Researcher: The surface this binder covers is a largely hydrophobic stretch of strands, loops and a helix on a polyketide cyclase/dehydrase from Halorhodospira. The binder is a 63-residue minibinder with three helices.

The target sequence is MGSTLSPGTGATQGRRCGLIDHGGTVQRPALEVGLDTSAAPQRLWEVLIDTHQWPVWGPSVREVVSADRYIGAGSTGWVVVIGVGVRVGFRITAFEPGRRWCWSVARLPATGHRVDPLPGGGGRVVFELPRWAFAYTPVCRAACRRIVRMAQEE

The starting design is NILDKVINEIRKIVPDPKDAENMISHVKGFAARVDKKLAEAGASEEARKEEKKDIAAALLLAQ

The two are predicted to dock like this:
């Protein structure tokens, strides 16, 4: 018997990080922002989980302080927000190795981050946001472009 | 003022002015809701300092 998808880990079923999961009912994500690349899914994943790379692809991130250079389940730390100078605590609230992670910042559920392998060997990086955050999609798009650029660098 | 700093950073990060103003409007609404909840709870000085982090966290909600 192969592993079945459980609540919180279903592939295309689109649960948002830290959001409602009433009795395992699957809800479509309100918003996903993604970008395809010929870069390998493993390379995208490495960029996403390396806290040393967060300031490079995260437009609002000046600095990350964490005991875990590479995040995993339950990793915590602080992000220094660019231009503002305030440290904001974060916690990794879901972690599916090689596939997806979610976080909370200042105890607020925030984005999900996913890598989807594509037929033919490339990958797709995807940011997952709640519907009320639709105004934030331009920032997610900028982050996607930066991540793809970093994954493609020689 | 932390909200003003956040607004300034949004304009730098989001080059399309309509998109930037949409995001700013949502951040202002978020900040107003945080202020309202703190006032209703009779918030301590420590909770008011945490408000700065909540407002700054709005920049991270899309990371």

Modeller: All the structures and outcomes here are computed, and none is measured. Each trial is compared with the reference, meaning the best design so far.

Researcher: Is the I13Q variant predicted to bind more strongly than the starting design?

Modeller: No, much more weakly. Ile13, in the binder's first helix, rests against the target's Pro59, Ser60 and Val139. With glutamine, no reliable pose emerges, so the contacts can't be compared. A polar amide is probably a poor partner for proline and valine.

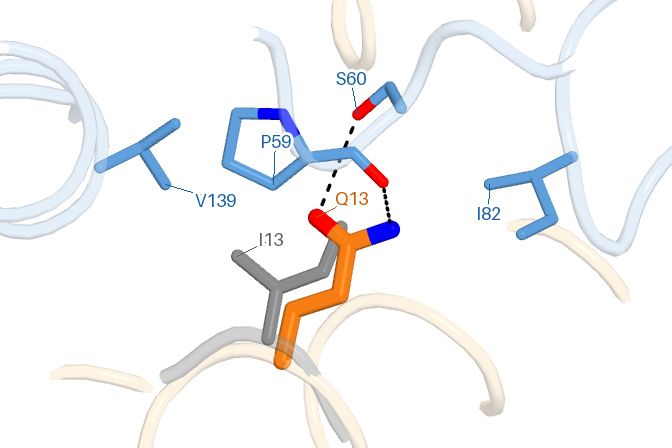
I13Q near the target's Pro59, Ser60 and Val139, with the old side chain gray, the new one orange and target residues blue. Each close-up shows one of several predicted models, with close polar atoms joined by dashes; the text follows the consensus of the predictions, so the two can differ.

Researcher: Does E9F look favourable or unfavourable for binding?

Modeller: Strongly unfavourable in the prediction. Glu9, a turn earlier in that helix, lies against the target's Ile82 and Gly83. The phenylalanine variant has no trustworthy placement either. Its ring may be too bulky beside this loop.

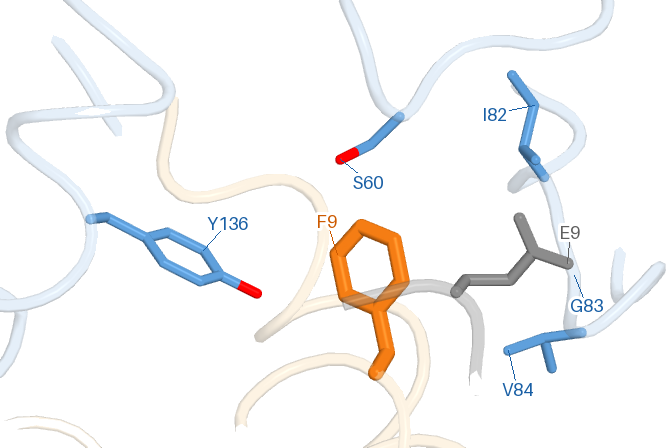
E9F near the target's Ile82, Gly83 and Val84.

Researcher: Should E9V count as a gain-of-binding variant?

Modeller: Yes, it is predicted to gain binding and becomes the reference. Valine touches the same Ile82 and Gly83, while the binder's Leu60 trades contact with the target's Ser60 for Trp103. A compact, uncharged side chain plausibly suits this nonpolar loop better than a carboxylate.

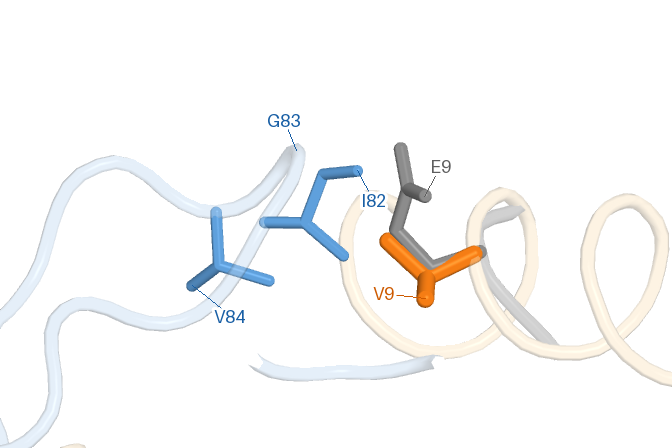
E9V beside the target's Ile82, Gly83 and Val84.

Researcher: Should M23Q go into an affinity-maturation round?

Modeller: No, it is expected to undermine binding badly. Met23, in the second helix, sits on the target's Tyr136 and Val139. Glutamine keeps Tyr136 but exchanges Val139 for Ala135, and the binder's Val9 and Ile13 lose Ile82 and Pro59 respectively. Methionine's nonpolar reach to Val139 may help seat both helices.

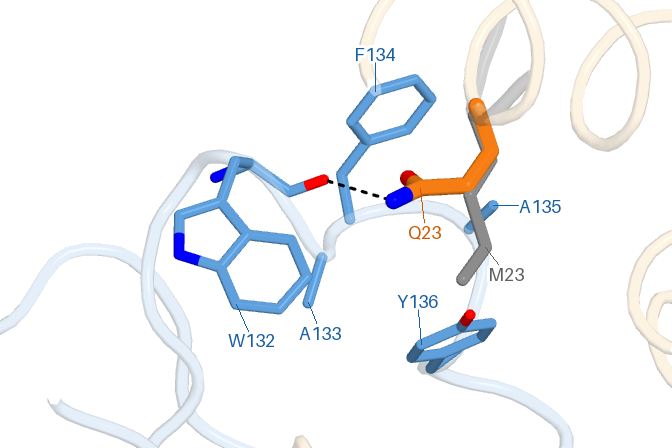
M23Q near the target's Ala135 and Tyr136, with the old binder laid onto the new pose.

Researcher: With H26F, does predicted binding drop?

Modeller: Yes, it drops. His26, also in the second helix, touches the target's Ala135 and hydrogen-bonds to the backbone of Trp132. Phenylalanine contacts Trp132, Ala135 and Tyr136 in a shifted pose, but cannot form that bond. The added packing apparently doesn't make up for histidine's polar ring.

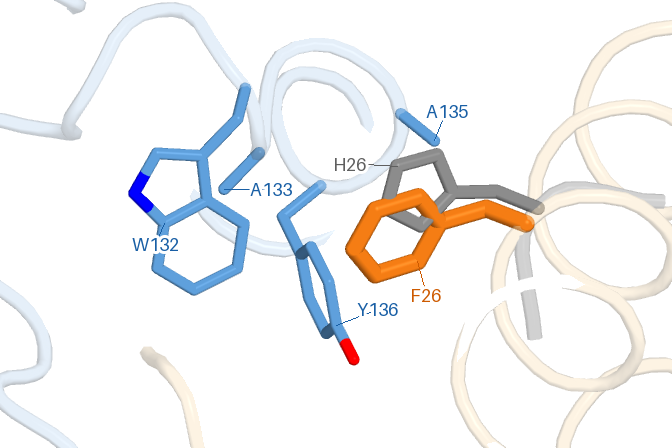
H26F beside the target's Trp132, Ala135 and Tyr136.

Researcher: Is D54R a stronger binder than the reference?

Modeller: No, it is modelled as weaker. Asp54, in the third helix, only grazes the target's Ala106 and Leu108. Arginine packs against Ala106 and hydrogen-bonds to its backbone, but the pose moves and its positive charge lies close to the target's Arg107. Repulsion could outweigh the new bond.

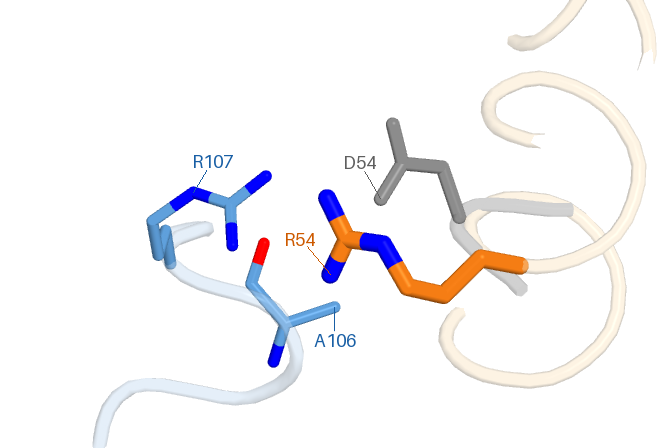
D54R beside the target's Ala106 and Arg107.

Researcher: Is A56I favourable or unfavourable?

Modeller: Neither; the prediction looks neutral, so the reference stays. The binder's Ala56 brushes the target's Val81, Val84, Val86 and Val88. Those seem natural partners for isoleucine, yet the pose shifts and it makes no lasting contact with the target.

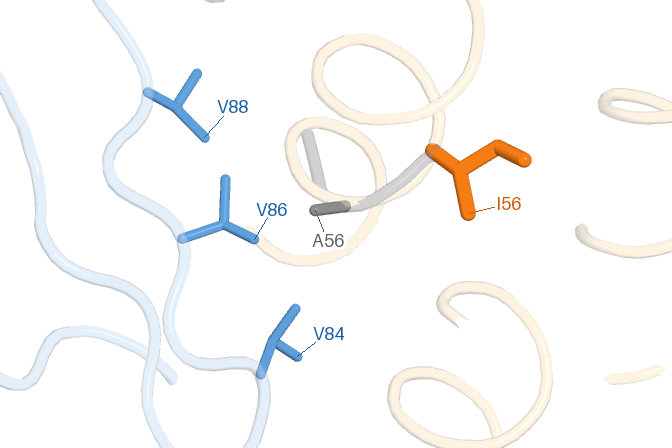
A56I near the target's Val84, Val86 and Val88.

Researcher: Would M23F be a gain-of-binding variant?

Modeller: No, it loses a great deal of predicted binding. The pose shifts and, like glutamine, phenylalanine contacts the target's Ala135 and Tyr136 while giving up Val139. Hydrophobicity alone therefore seems insufficient here, and methionine's slim, flexible shape probably matters too.

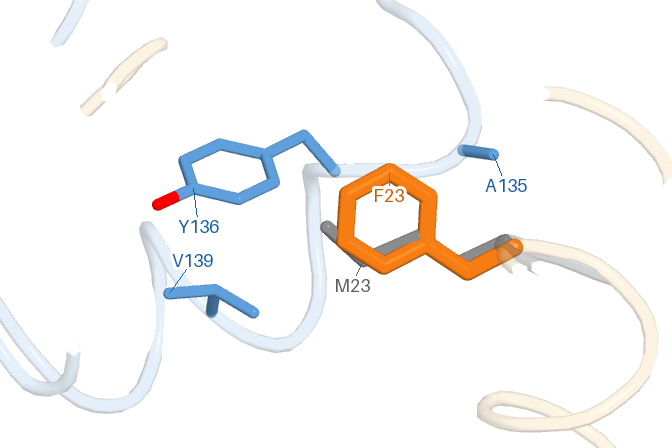
M23F near the target's Ala135, Tyr136 and Val139.

Researcher: Does Q63F belong in affinity maturation?

Modeller: No, it seems to undermine binding in the model. Gln63, the binder's last residue, contacts the target's Gly58, Ser60, Val61 and Trp103. It hydrogen-bonds to Ser60 and makes backbone hydrogen bonds with Thr111 and His113. Phenylalanine keeps those backbone bonds and reaches Trp57 and Phe127, but loses Ser60 and Trp103. The rigid ring may fit this site awkwardly.

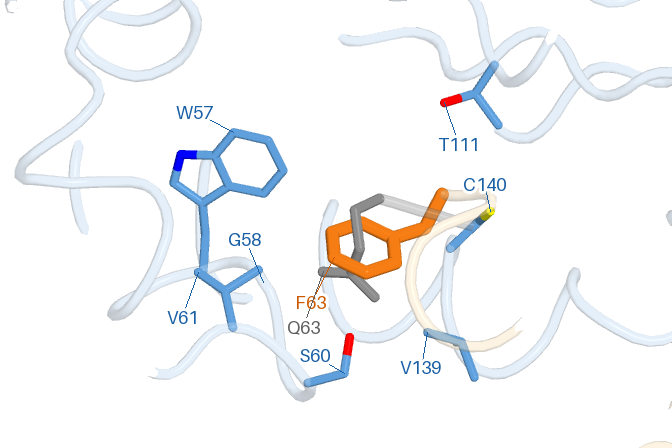
Q63F among the target's Trp57, Gly58, Ser60, Val61 and Thr111.

Researcher: Does binding fall with A62F?

Modeller: No, it climbs in the prediction, and this variant, carrying E9V too, becomes the reference. Ala62, in the binder's tail, touches the target's Tyr136 and Val139. In a shifted pose, phenylalanine nestles among Val105, Leu108, Ala110, Thr111, Trp132 and Tyr136. The ring likely fills a hydrophobic pocket that alanine cannot. The binder's Phe30 and Ile55 also pick up the target's Leu108.

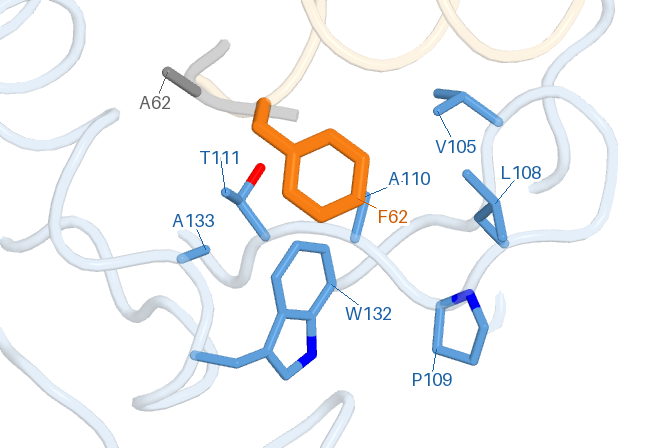
A62F among the target's Val105, Leu108, Ala110, Thr111 and Trp132.

Researcher: On this new reference, does H26F give a stronger binder?

Modeller: No, it is again predicted to be weaker. The binder's His26 now rests on the target's Ala135 and Tyr136, and phenylalanine exchanges Ala135 for Trp132. The binder's Val27 loses Tyr136, as it did in the earlier H26F trial. Histidine has no hydrogen bond to lose this time, so that bond can't be the whole explanation. Its smaller ring may simply sit better.

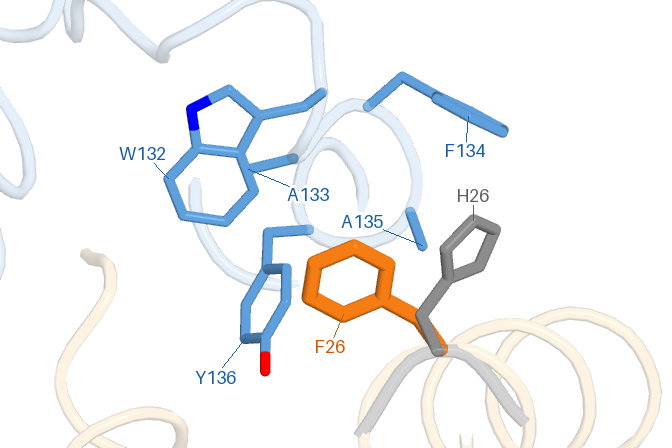
H26F near the target's Trp132, Ala135 and Tyr136.

Researcher: Is V9L favourable or unfavourable for binding?

Modeller: Neither; it is computed to be about neutral, and valine stays. Leucine keeps the target's Ile82 and swaps Gly83 for Ser60. Given the earlier results with glutamate and phenylalanine, this position appears to prefer a modest aliphatic side chain, with some freedom in shape.

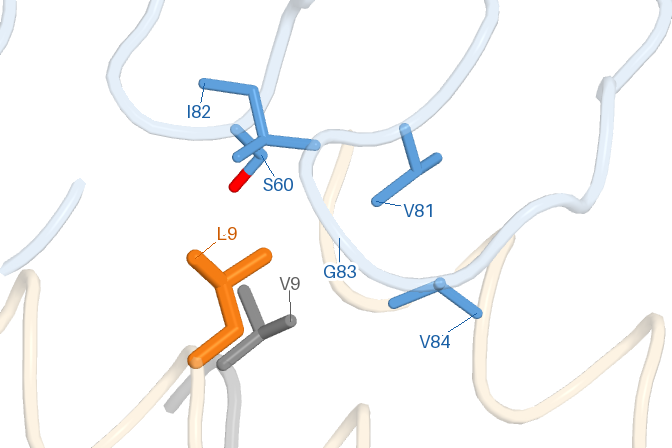
V9L beside the target's Ser60, Ile82 and Gly83.

Researcher: Should L61I be considered a gain of binding?

Modeller: No, the predicted loss is large. In the reference, Leu61 at the end of the third helix sits among the target's Val79, Val81, Val88, Trp103 and Val105. Isoleucine keeps the valines but misses Trp103, and the binder's Phe62 loses Val105. The two side chains are the same size, so branching closer to the backbone probably spoils the fit.

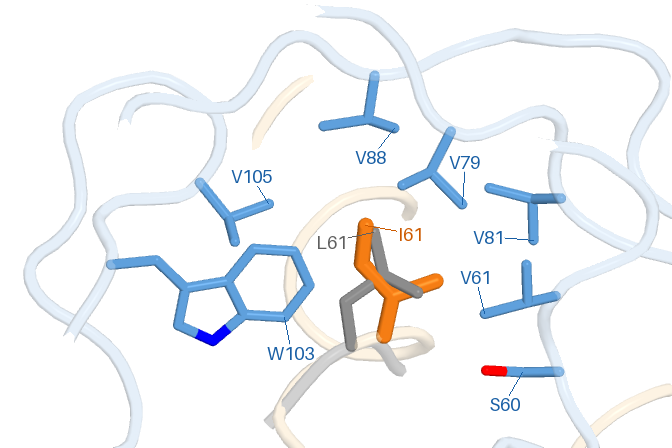
L61I among the target's Val79, Val81, Val88, Trp103 and Val105.

Researcher: Should Q63K go forward to affinity maturation?

Modeller: No, it is expected to weaken binding severely. The contacts at this position don't explain it: lysine, like glutamine, touches the target's Gly58 and Val139 and keeps the hydrogen bonds with Ser60, Thr111 and His113. One possibility is the cost of tucking a positive charge into a sheltered site.

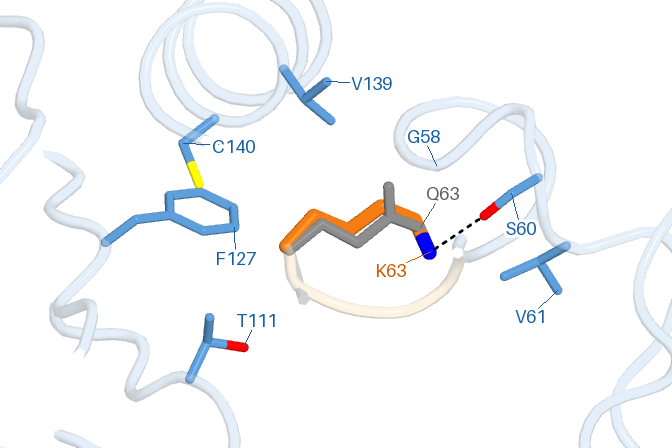
Q63K near the target's Gly58, Ser60, Thr111 and Val139.

Researcher: Does E51D make predicted binding drop?

Modeller: Yes, it drops. Glu51, in the binder's third helix, forms a salt bridge with the target's Arg107, whereas aspartate holds no stable contact. The charge is unchanged, but the side chain is one carbon shorter and presumably cannot reach.

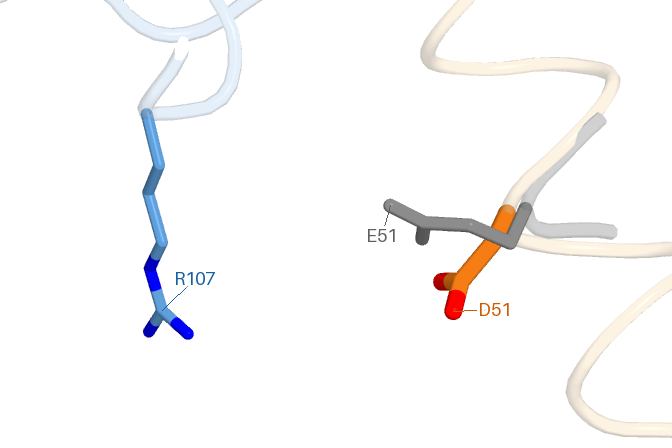
E51D near the target's Arg107.

Researcher: Is Q63M stronger than the reference?

Modeller: No, the two are predicted to be roughly equivalent, so glutamine stays. Methionine keeps the target's Gly58 and Val139, adds Pro59 and retains the backbone bonds, but loses the hydrogen bond to Ser60. That bond thus looks dispensable. Set beside lysine and phenylalanine, this suggests the site favours an uncharged, flexible side chain.

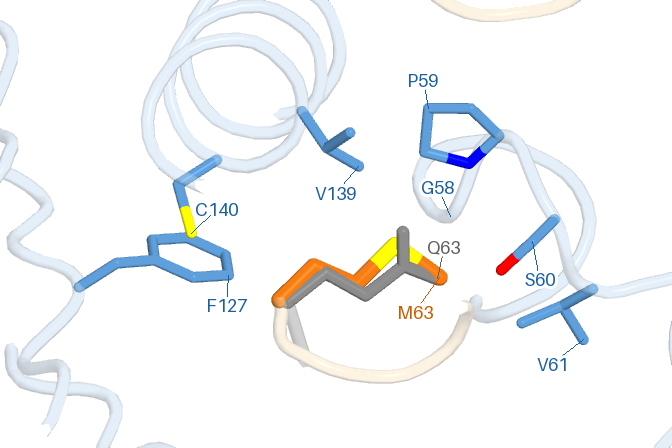
Q63M near the target's Gly58, Pro59, Ser60 and Val139.

Researcher: Is D54I favourable or unfavourable?

Modeller: Favourable in the prediction, and it joins E9V and A62F in the reference. The binder's Asp54 has no persistent target contact here, and isoleucine only skims Val88 and Ala106, so contacts explain little. Isoleucine may suit this nonpolar edge or the helix better than aspartate, without the repulsion suspected for arginine.

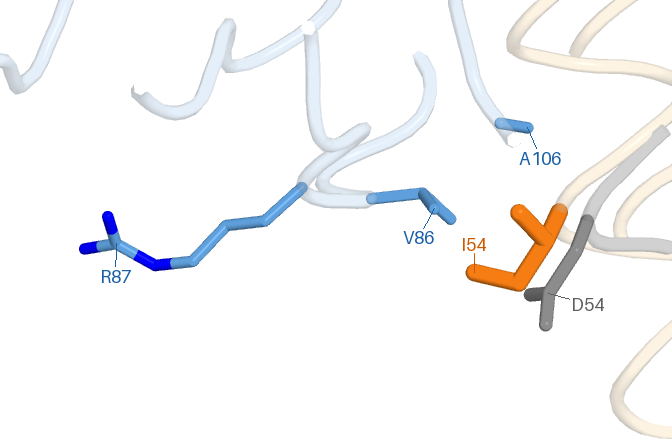
D54I near the target's Val86, Arg87 and Ala106.

Researcher: Is F30M a gain-of-binding variant?

Modeller: No, predicted binding is about neutral, and the reference is unchanged. Phe30, in the binder's second helix, lies against the target's Leu108 and Trp132, while methionine keeps only Trp132. An aromatic ring doesn't appear essential there.

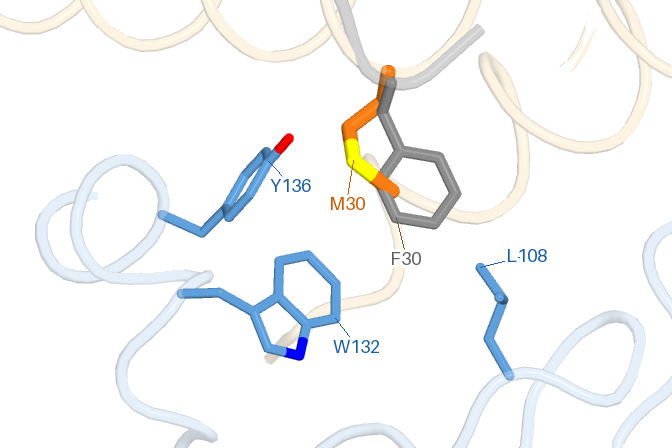
F30M near the target's Leu108, Trp132 and Tyr136.

Researcher: Which design comes out best overall?

Modeller: The one with E9V+D54I+A62F. It is predicted to bind far better than the starting design, and its interface is modelled with confidence.

Its sequence is NILDKVINVIRKIVPDPKDAENMISHVKGFAARVDKKLAEAGASEEARKEEKKIIAAALLLFQ

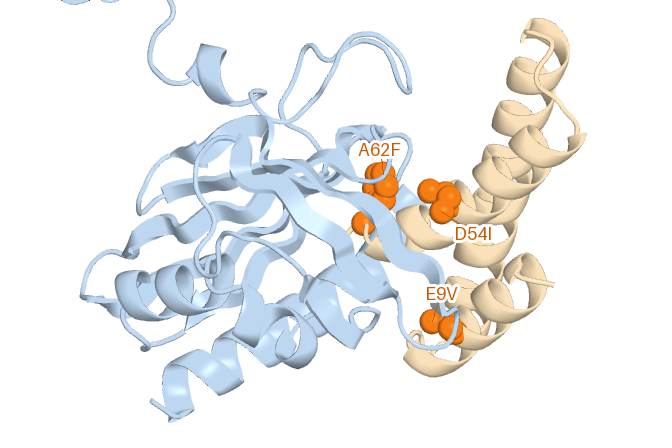
The final complex, with the target pale blue, the binder pale orange and the side chains changed by E9V+D54I+A62F as orange spheres.

Researcher: What does this target want from a binder?

Modeller: The predictions favour well-fitted hydrophobic side chains, especially at the binder's C-terminal end. Leu61 meets the target's strand valines and Trp103, and Phe62 fills the pocket by Leu108, Trp132 and Tyr136. Position 63 makes backbone bonds with Thr111 and His113 and suits glutamine or methionine.

Elsewhere on the binder, they favour valine or leucine at position 9 against the target's Ile82, Ile13 against Pro59 and Val139, and Met23 against Tyr136 and Val139. Histidine is preferred at 26, glutamate at 51 for its reach to Arg107, and isoleucine at 54. Positions 30 and 56 tolerate the nonpolar changes tried.

They argue against glutamine at 13 or 23, positive charge at 54 or 63, and phenylalanine at 9, 23, 26 or 63. Even conservative changes, such as isoleucine at 61 or aspartate at 51, cost predicted binding, so shape and reach seem to count as much as chemical class.